Side-chain requirements of a nanobody designed against a ribonuclease P protein

The target is the ribonuclease P protein component from Eubacteriales, with the sequence: MKFTTSLKKNHEFKRVYTRGKSVASSHVVLYCLKNGYNANRLGITVGSKVGNAVIRNRVRRRLKEIYRISEDMFSKGWDLVLVSRVRAGEADFKEIRSDFLQVAAKLGLVKQPGLKKEC

The starting binder is a nanobody, numbered sequentially along its chain: QVKLQESGGGLVQPGESLTLSCAVSVRIDDDFMMGWYRQAPGKQREMVASIAFGDQIFYLDSVKGRFTVSRDNTKNTVKLQMNSLKPEDTAIYYCNAASPGEGGRPDYWGQGTQVTVSS

All structures and binding effects described here are computed predictions, and none has been measured.

The first variant puts tyrosine in place of the binder's Phe58, in CDR2, and leucine in place of Pro100, in CDR3. It ranks far worse than the starting design. Phe58 lies against the target's helical residues Asn10, Phe13, Lys14 and Tyr17, while Pro100 only grazes target Ser22, Val29 and Tyr31. The variant cannot be placed reliably, so the responsible mutation is unclear, and the starting sequence remains the working design.

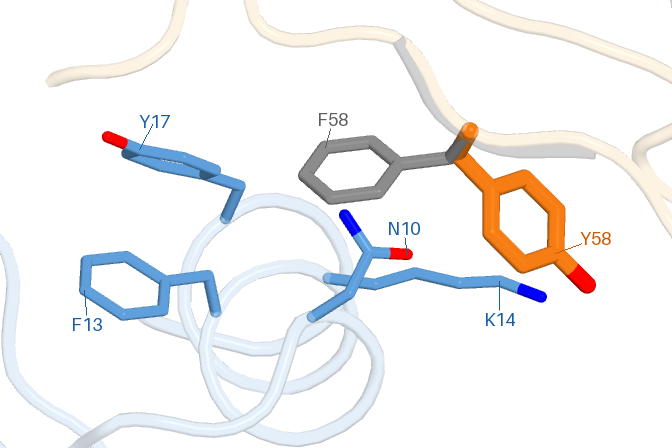
Tyrosine (orange) in place of Phe58 (gray), overlaid on the earlier pose, with target Asn10, Phe13, Lys14 and Tyr17 (blue). Throughout, dashed lines are the polar contacts of just the one model drawn; the discussion ignores those that don't recur across predictions.

Serine in place of Asp29, in CDR1, with threonine in place of Gly103, in CDR3, leaves the ranking essentially unchanged. Asp29 only brushes target Arg85, and neither new residue makes a lasting contact. The binder's Phe53 also loses contact with target Tyr17, at no evident net cost. Neither mutation is kept.

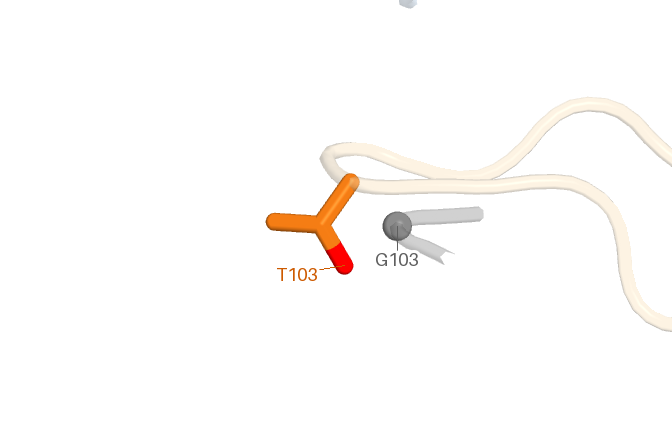
Threonine in place of Gly103, with no target residue close enough to draw.

Glutamate in place of Met33, in CDR1, together with tryptophan in place of Pro100, is computed to be strongly unfavorable and is discarded. Met33 rests on target Tyr17. A charge beside that ring could be costly, as could a bulky indole at position 100, but no dependable binding mode emerges to test either idea.

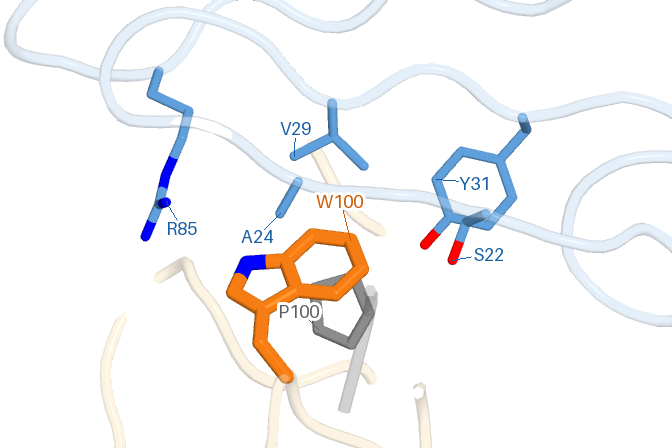
Tryptophan in place of Pro100, overlaid on the earlier pose, near target Ser22, Ala24, Val29, Tyr31 and Arg85.

With arginine in place of Gly54, in CDR2, and aspartate in place of Gly101, in CDR3, the binder ranks far worse. Gly54 sits close to target Thr45 and Gly47, and the backbone of Gly101 hydrogen bonds to target Ser22. Either site may lack room for a charged side chain, although the variant's position is too uncertain to tell. Both glycines stay.

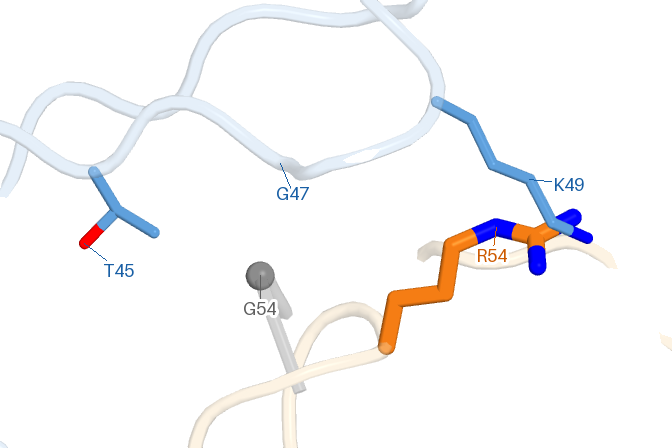
Arginine in place of Gly54, overlaid on the earlier pose, near target Thr45, Gly47 and Lys49.

Tryptophan in place of Phe32, in CDR1, and proline in place of Phe53, in CDR2, together rank better and give a new working design. The contacts do not explain the gain. Position 32 has no persistent target partner before or after, proline meets the same target residues as phenylalanine (Tyr17, Tyr31 and Val83), and the binder's Asp55 loses its hydrogen bond to target Ser48. Proline may stiffen the loop, but its effect is not isolated.

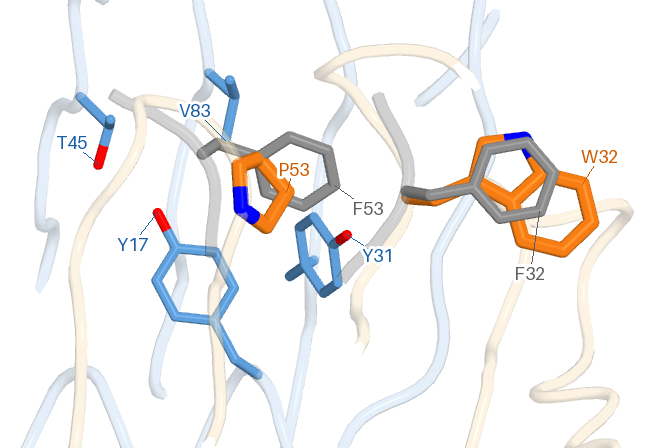
Proline in place of Phe53 and tryptophan in place of Phe32, with target Tyr17, Tyr31, Thr45 and Val83.

Threonine in place of Gly54, combined with asparagine in place of Gly103, ranks worse and is set aside. Thr54 actually adds contacts, hydrogen bonding to target Thr45 and pressing against Thr45, Val46 and Gly47, while Asn103 merely skims target Ser22. Added contacts thus need not help, perhaps because one of these loops relies on the backbone freedom of glycine.

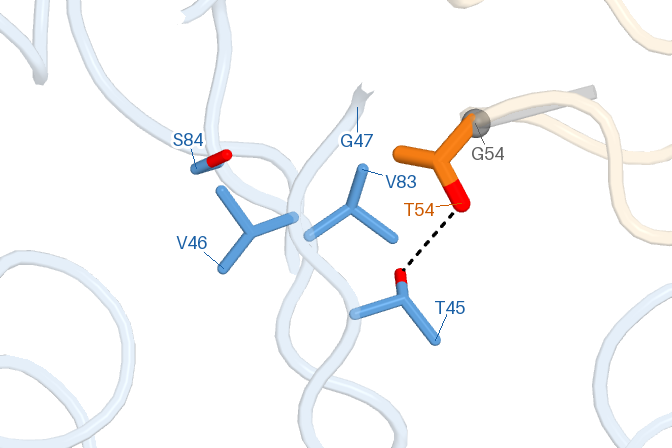
Threonine in place of Gly54, with target Thr45, Val46, Gly47, Val83 and Ser84.

A CDR2 variant with histidine in place of Ile57 and aspartate in place of Phe58 is computed to be strongly unfavorable, and it is dropped. No reliable complex is predicted. Since Ile57 hardly reaches target Asn10, the likelier cause is the exchange of the Phe58 ring for a small charged group beside target Phe13 and Tyr17.

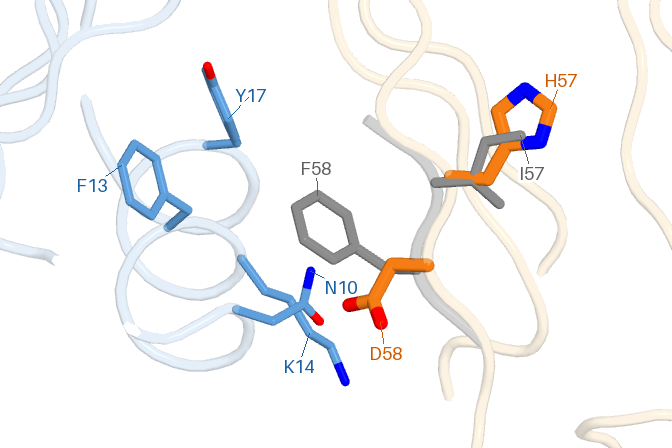
Aspartate in place of Phe58 and histidine in place of Ile57, overlaid on the earlier pose, with target Asn10, Phe13, Lys14 and Tyr17.

Methionine in place of Gln56, in CDR2, ranks far better and joins the working design. Glutamine touches target Phe13 and hydrogen bonds to target Tyr17 and Thr45, whereas methionine gives up those bonds and makes nonpolar contact with all three. A flexible hydrophobic chain probably suits this aromatic patch better than an amide that must shed its water. Nearby, the binder's Pro53 gains a backbone hydrogen bond to target Tyr17, and its Asp55 settles against target Gly47 and bonds to the backbone of Ser48.

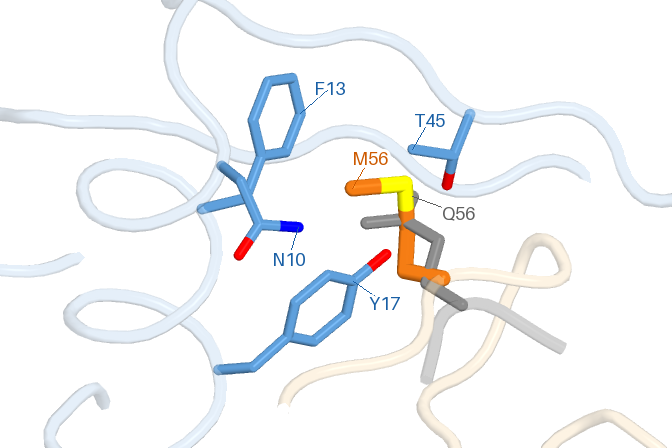
Methionine in place of Gln56, with target Asn10, Phe13, Tyr17 and Thr45.

Phenylalanine in place of Pro53, glutamine in place of Met56 and glycine in place of Glu102, in CDR3, together rank far worse and are rejected. The two reversions trade methionine's packing for hydrogen bonds and remove the backbone bond from position 53 to target Tyr17. The binder's Asp55 loses its contacts with target Gly47 and the Ser48 backbone, and the salt bridge from Glu102 to target Lys106 disappears. Given the previous result, losing methionine probably accounts for much of the decline.

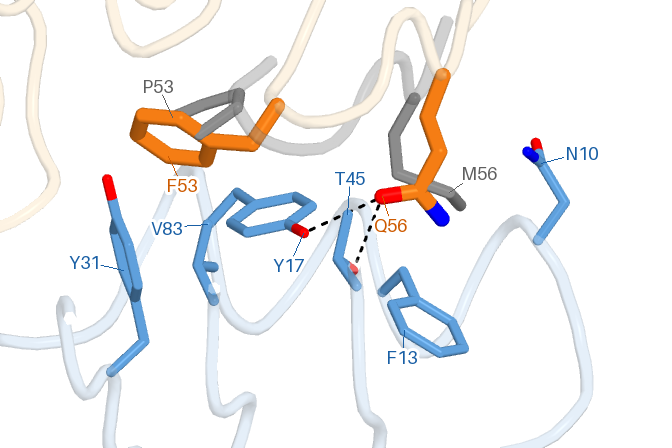
Phenylalanine in place of Pro53 and glutamine in place of Met56, with target Phe13, Tyr17, Tyr31, Thr45 and Val83.

On its own, threonine in place of Gly103 is computed to be neutral and is not adopted. Glycine only grazes target Val23 and threonine finds no lasting partner, which suggests that this position lies at the margin of the interface.

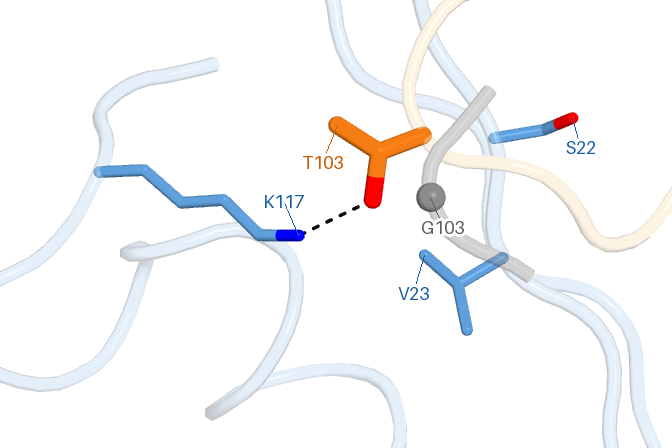
Threonine in place of Gly103, with target Ser22, Val23 and Lys117.

Serine in place of Glu102 ranks about the same, so glutamate stays. The salt bridge to target Lys106 gives way to a faint contact with target Ser22. The ion pair seems to contribute little, as is common where water competes for the charges.

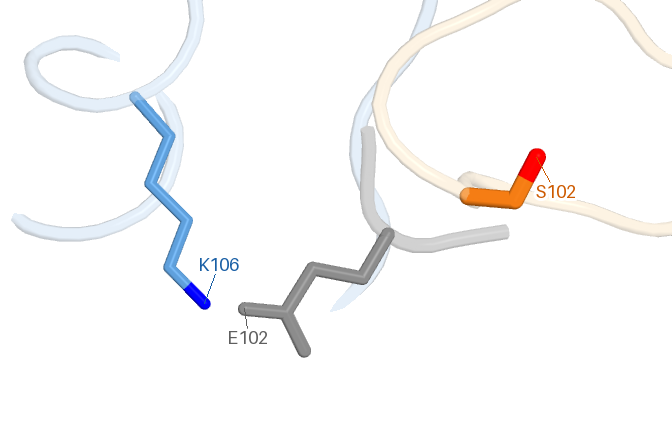
Serine in place of Glu102, with target Lys106.

Tyrosine in place of Phe58, now as a single mutation, is computed to be strongly unfavorable. The ring still meets target Asn10 and Lys14 but loses Phe13 and Tyr17, and the binder's Asp31, Pro53 and Asp55 each lose a contact too. The added hydroxyl apparently cannot be accommodated without shifting the ring off its aromatic partners. Phenylalanine is retained.

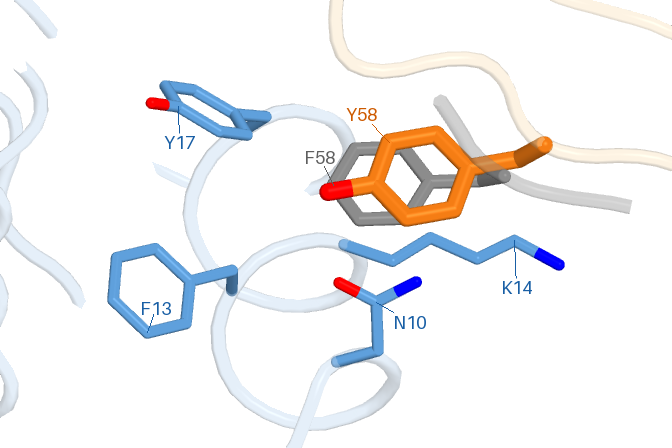
Tyrosine in place of Phe58, with target Asn10, Phe13, Lys14 and Tyr17.

The variant with valine in place of Phe58 also ranks far worse and is discarded. It has no trustworthy placement on the target. Valine is nonpolar but presumably too short to span the helical surface that phenylalanine covers, so shape appears to matter as well as hydrophobicity.

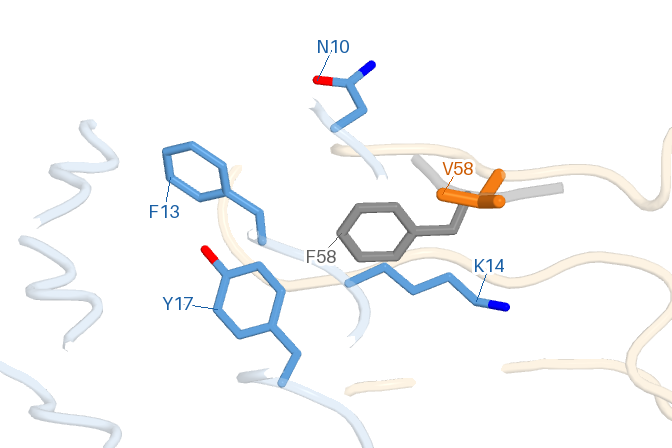
Valine in place of Phe58, with target Asn10, Phe13, Lys14 and Tyr17.

Asparagine in place of Glu102 makes no appreciable difference to the ranking and is not kept. Like serine, it forfeits the salt bridge to target Lys106 and only brushes target Ser22, again suggesting that the charge is dispensable.

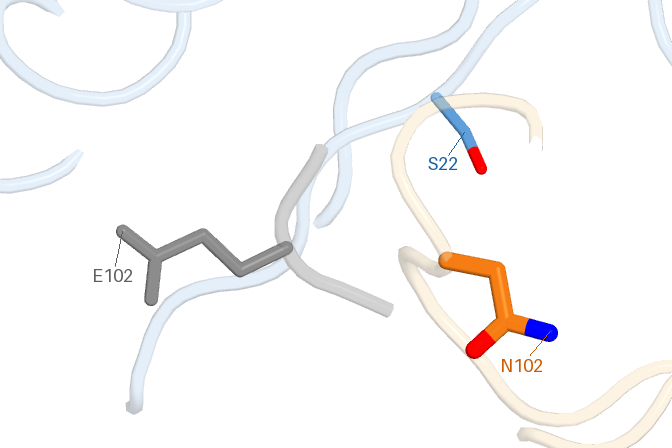
Asparagine in place of Glu102, with the old binder overlaid on the new pose, near target Ser22.

Glutamine in place of Ala52, asparagine in place of Pro53 and serine in place of Gly54 jointly rank far worse. Ala52 and Pro53 lie against target Tyr17, with Pro53 also reaching target Val83. Three larger, more polar CDR2 residues may crowd this surface, but no convincing complex is predicted and their effects cannot be separated. None is carried forward.

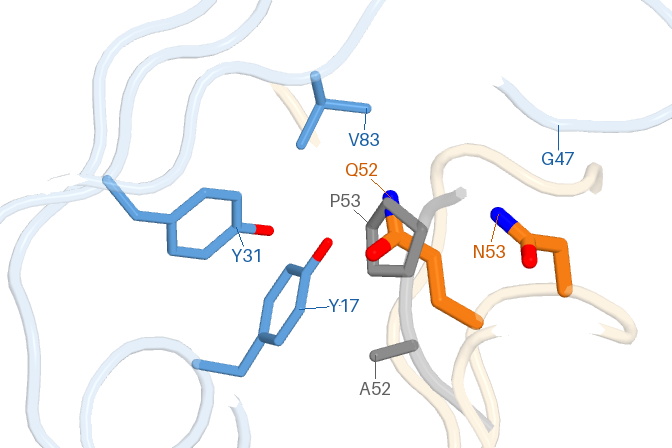
Asparagine in place of Pro53 and glutamine in place of Ala52, overlaid on the earlier pose, with target Tyr17, Tyr31, Gly47 and Val83.

Valine in place of Pro53 is computed to be strongly unfavorable, and proline stays. Valine preserves the backbone hydrogen bond to target Tyr17 and the contact with Val83, but its side chain leans on target Tyr31 instead of Tyr17. As the two residues are similar in size and both nonpolar, the shape or backbone restraint of proline is probably what matters.

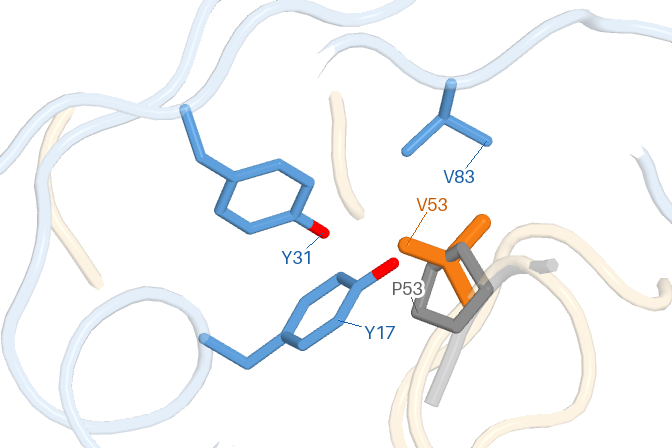
Valine in place of Pro53, with target Tyr17, Tyr31 and Val83.

A CDR3 variant with threonine in place of Pro100, isoleucine in place of Glu102 and threonine in place of Pro106 ranks better and becomes the working design. Where Pro100 makes only glancing contacts, Thr100 hydrogen bonds to target Ser22 and fits against Ser22, Val23, Ala24 and Val29. Ile102 replaces the salt bridge with packing against target Lys106, while the binder's position 106 still has no stable partner. The binder's Arg105 gains a backbone-to-backbone hydrogen bond with target Ser22, although Pro53 loses contact with target Val83. A closer fit along the target's strand is a plausible explanation, but no single mutation can be credited.

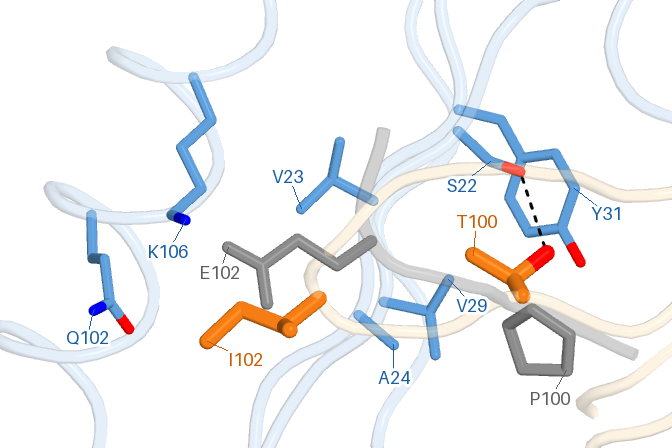
Threonine in place of Pro100 and isoleucine in place of Glu102, with target Ser22, Val23, Ala24, Val29 and Lys106.

With lysine in place of Arg105, in CDR3, the ranking holds level, and arginine is retained. Both residues hydrogen bond to the backbone of target Tyr17 and Ser22, and lysine adds a bond to that of Gly20. Contact with target Thr18 passes from the binder's Met33 to its framework residue Met47. Either long, basic side chain seems adequate.

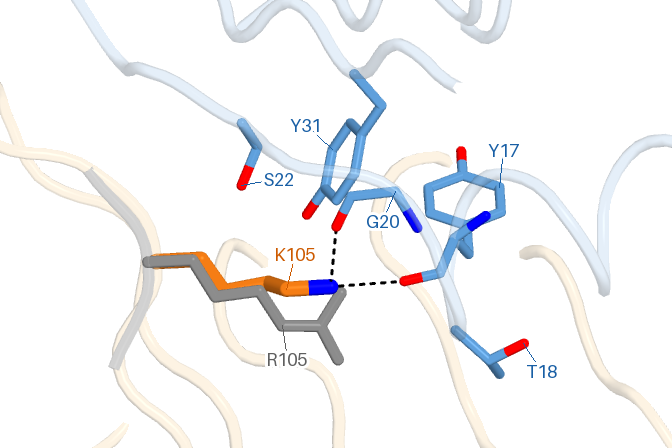
Lysine in place of Arg105, with target Tyr17, Thr18, Gly20, Ser22 and Tyr31.

Leucine in place of Ile57 is computed to be neutral and is not taken up. Position 57 hydrogen bonds to target Asn10 through its backbone, which either side chain allows. The binder's Met33 loses contact with target Thr18 without apparent penalty.

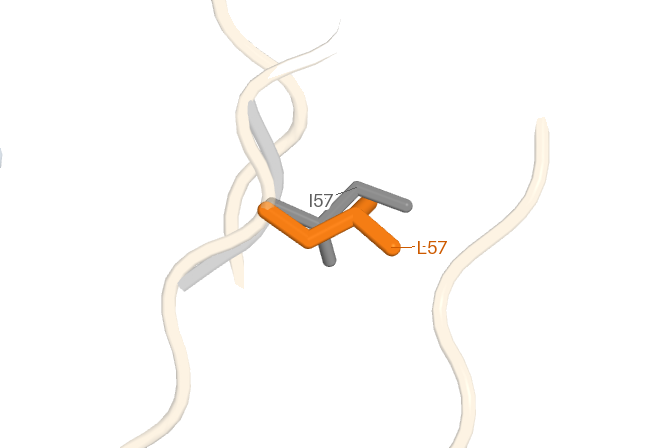
Leucine in place of Ile57, with no target residue close enough to draw.

The best design overall carries Trp32, Pro53, Met56, Thr100, Ile102 and Thr106. It ranks far better than the starting design, and its interface is predicted with confidence. Its sequence is: QVKLQESGGGLVQPGESLTLSCAVSVRIDDDWMMGWYRQAPGKQREMVASIAPGDMIFYLDSVKGRFTVSRDNTKNTVKLQMNSLKPEDTAIYYCNAASTGIGGRTDYWGQGTQVTVSS

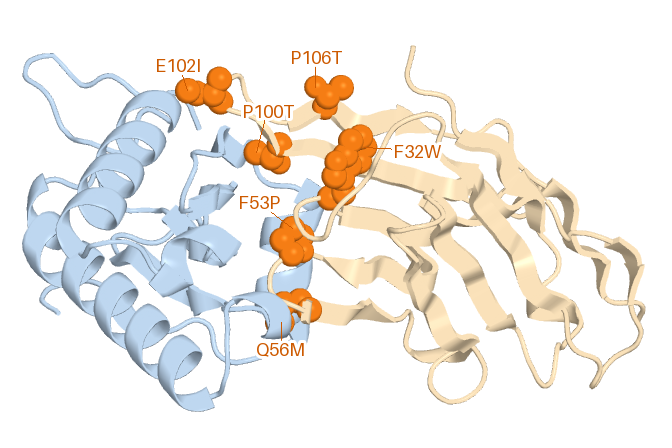
The final complex, with the target pale blue, the binder pale orange and side chains that differ from the start as orange spheres.

The predictions favor a binder that covers the target's Phe13 and Tyr17 with closely fitted nonpolar side chains. The clearest preferences are in CDR2, for phenylalanine at 58, methionine at 56 and proline at 53, with the binder's Met33 and Ala52 also resting on Tyr17. Polar contacts surround this core, although their contributions are not tested singly: the binder's Asp30 and Asp31 pair with target Lys49 and Arg85, and its Asp55 bonds to target Ser48. In CDR3, the favored arrangement places Thr100 along target Ser22 to Ala24, supported by backbone hydrogen bonds from Gly101 and a basic residue at 105. Binder positions 57, 102 and 103 tolerate the single mutations tried, and a salt bridge to target Lys106 appears optional.

The predictions disfavor tyrosine or valine at 58, valine at 53 and glutamine at 56. They also suggest keeping Gly54, although it is only ever replaced alongside other mutations. On this target, fit against the aromatic patch appears to count for more than additional hydrogen bonds.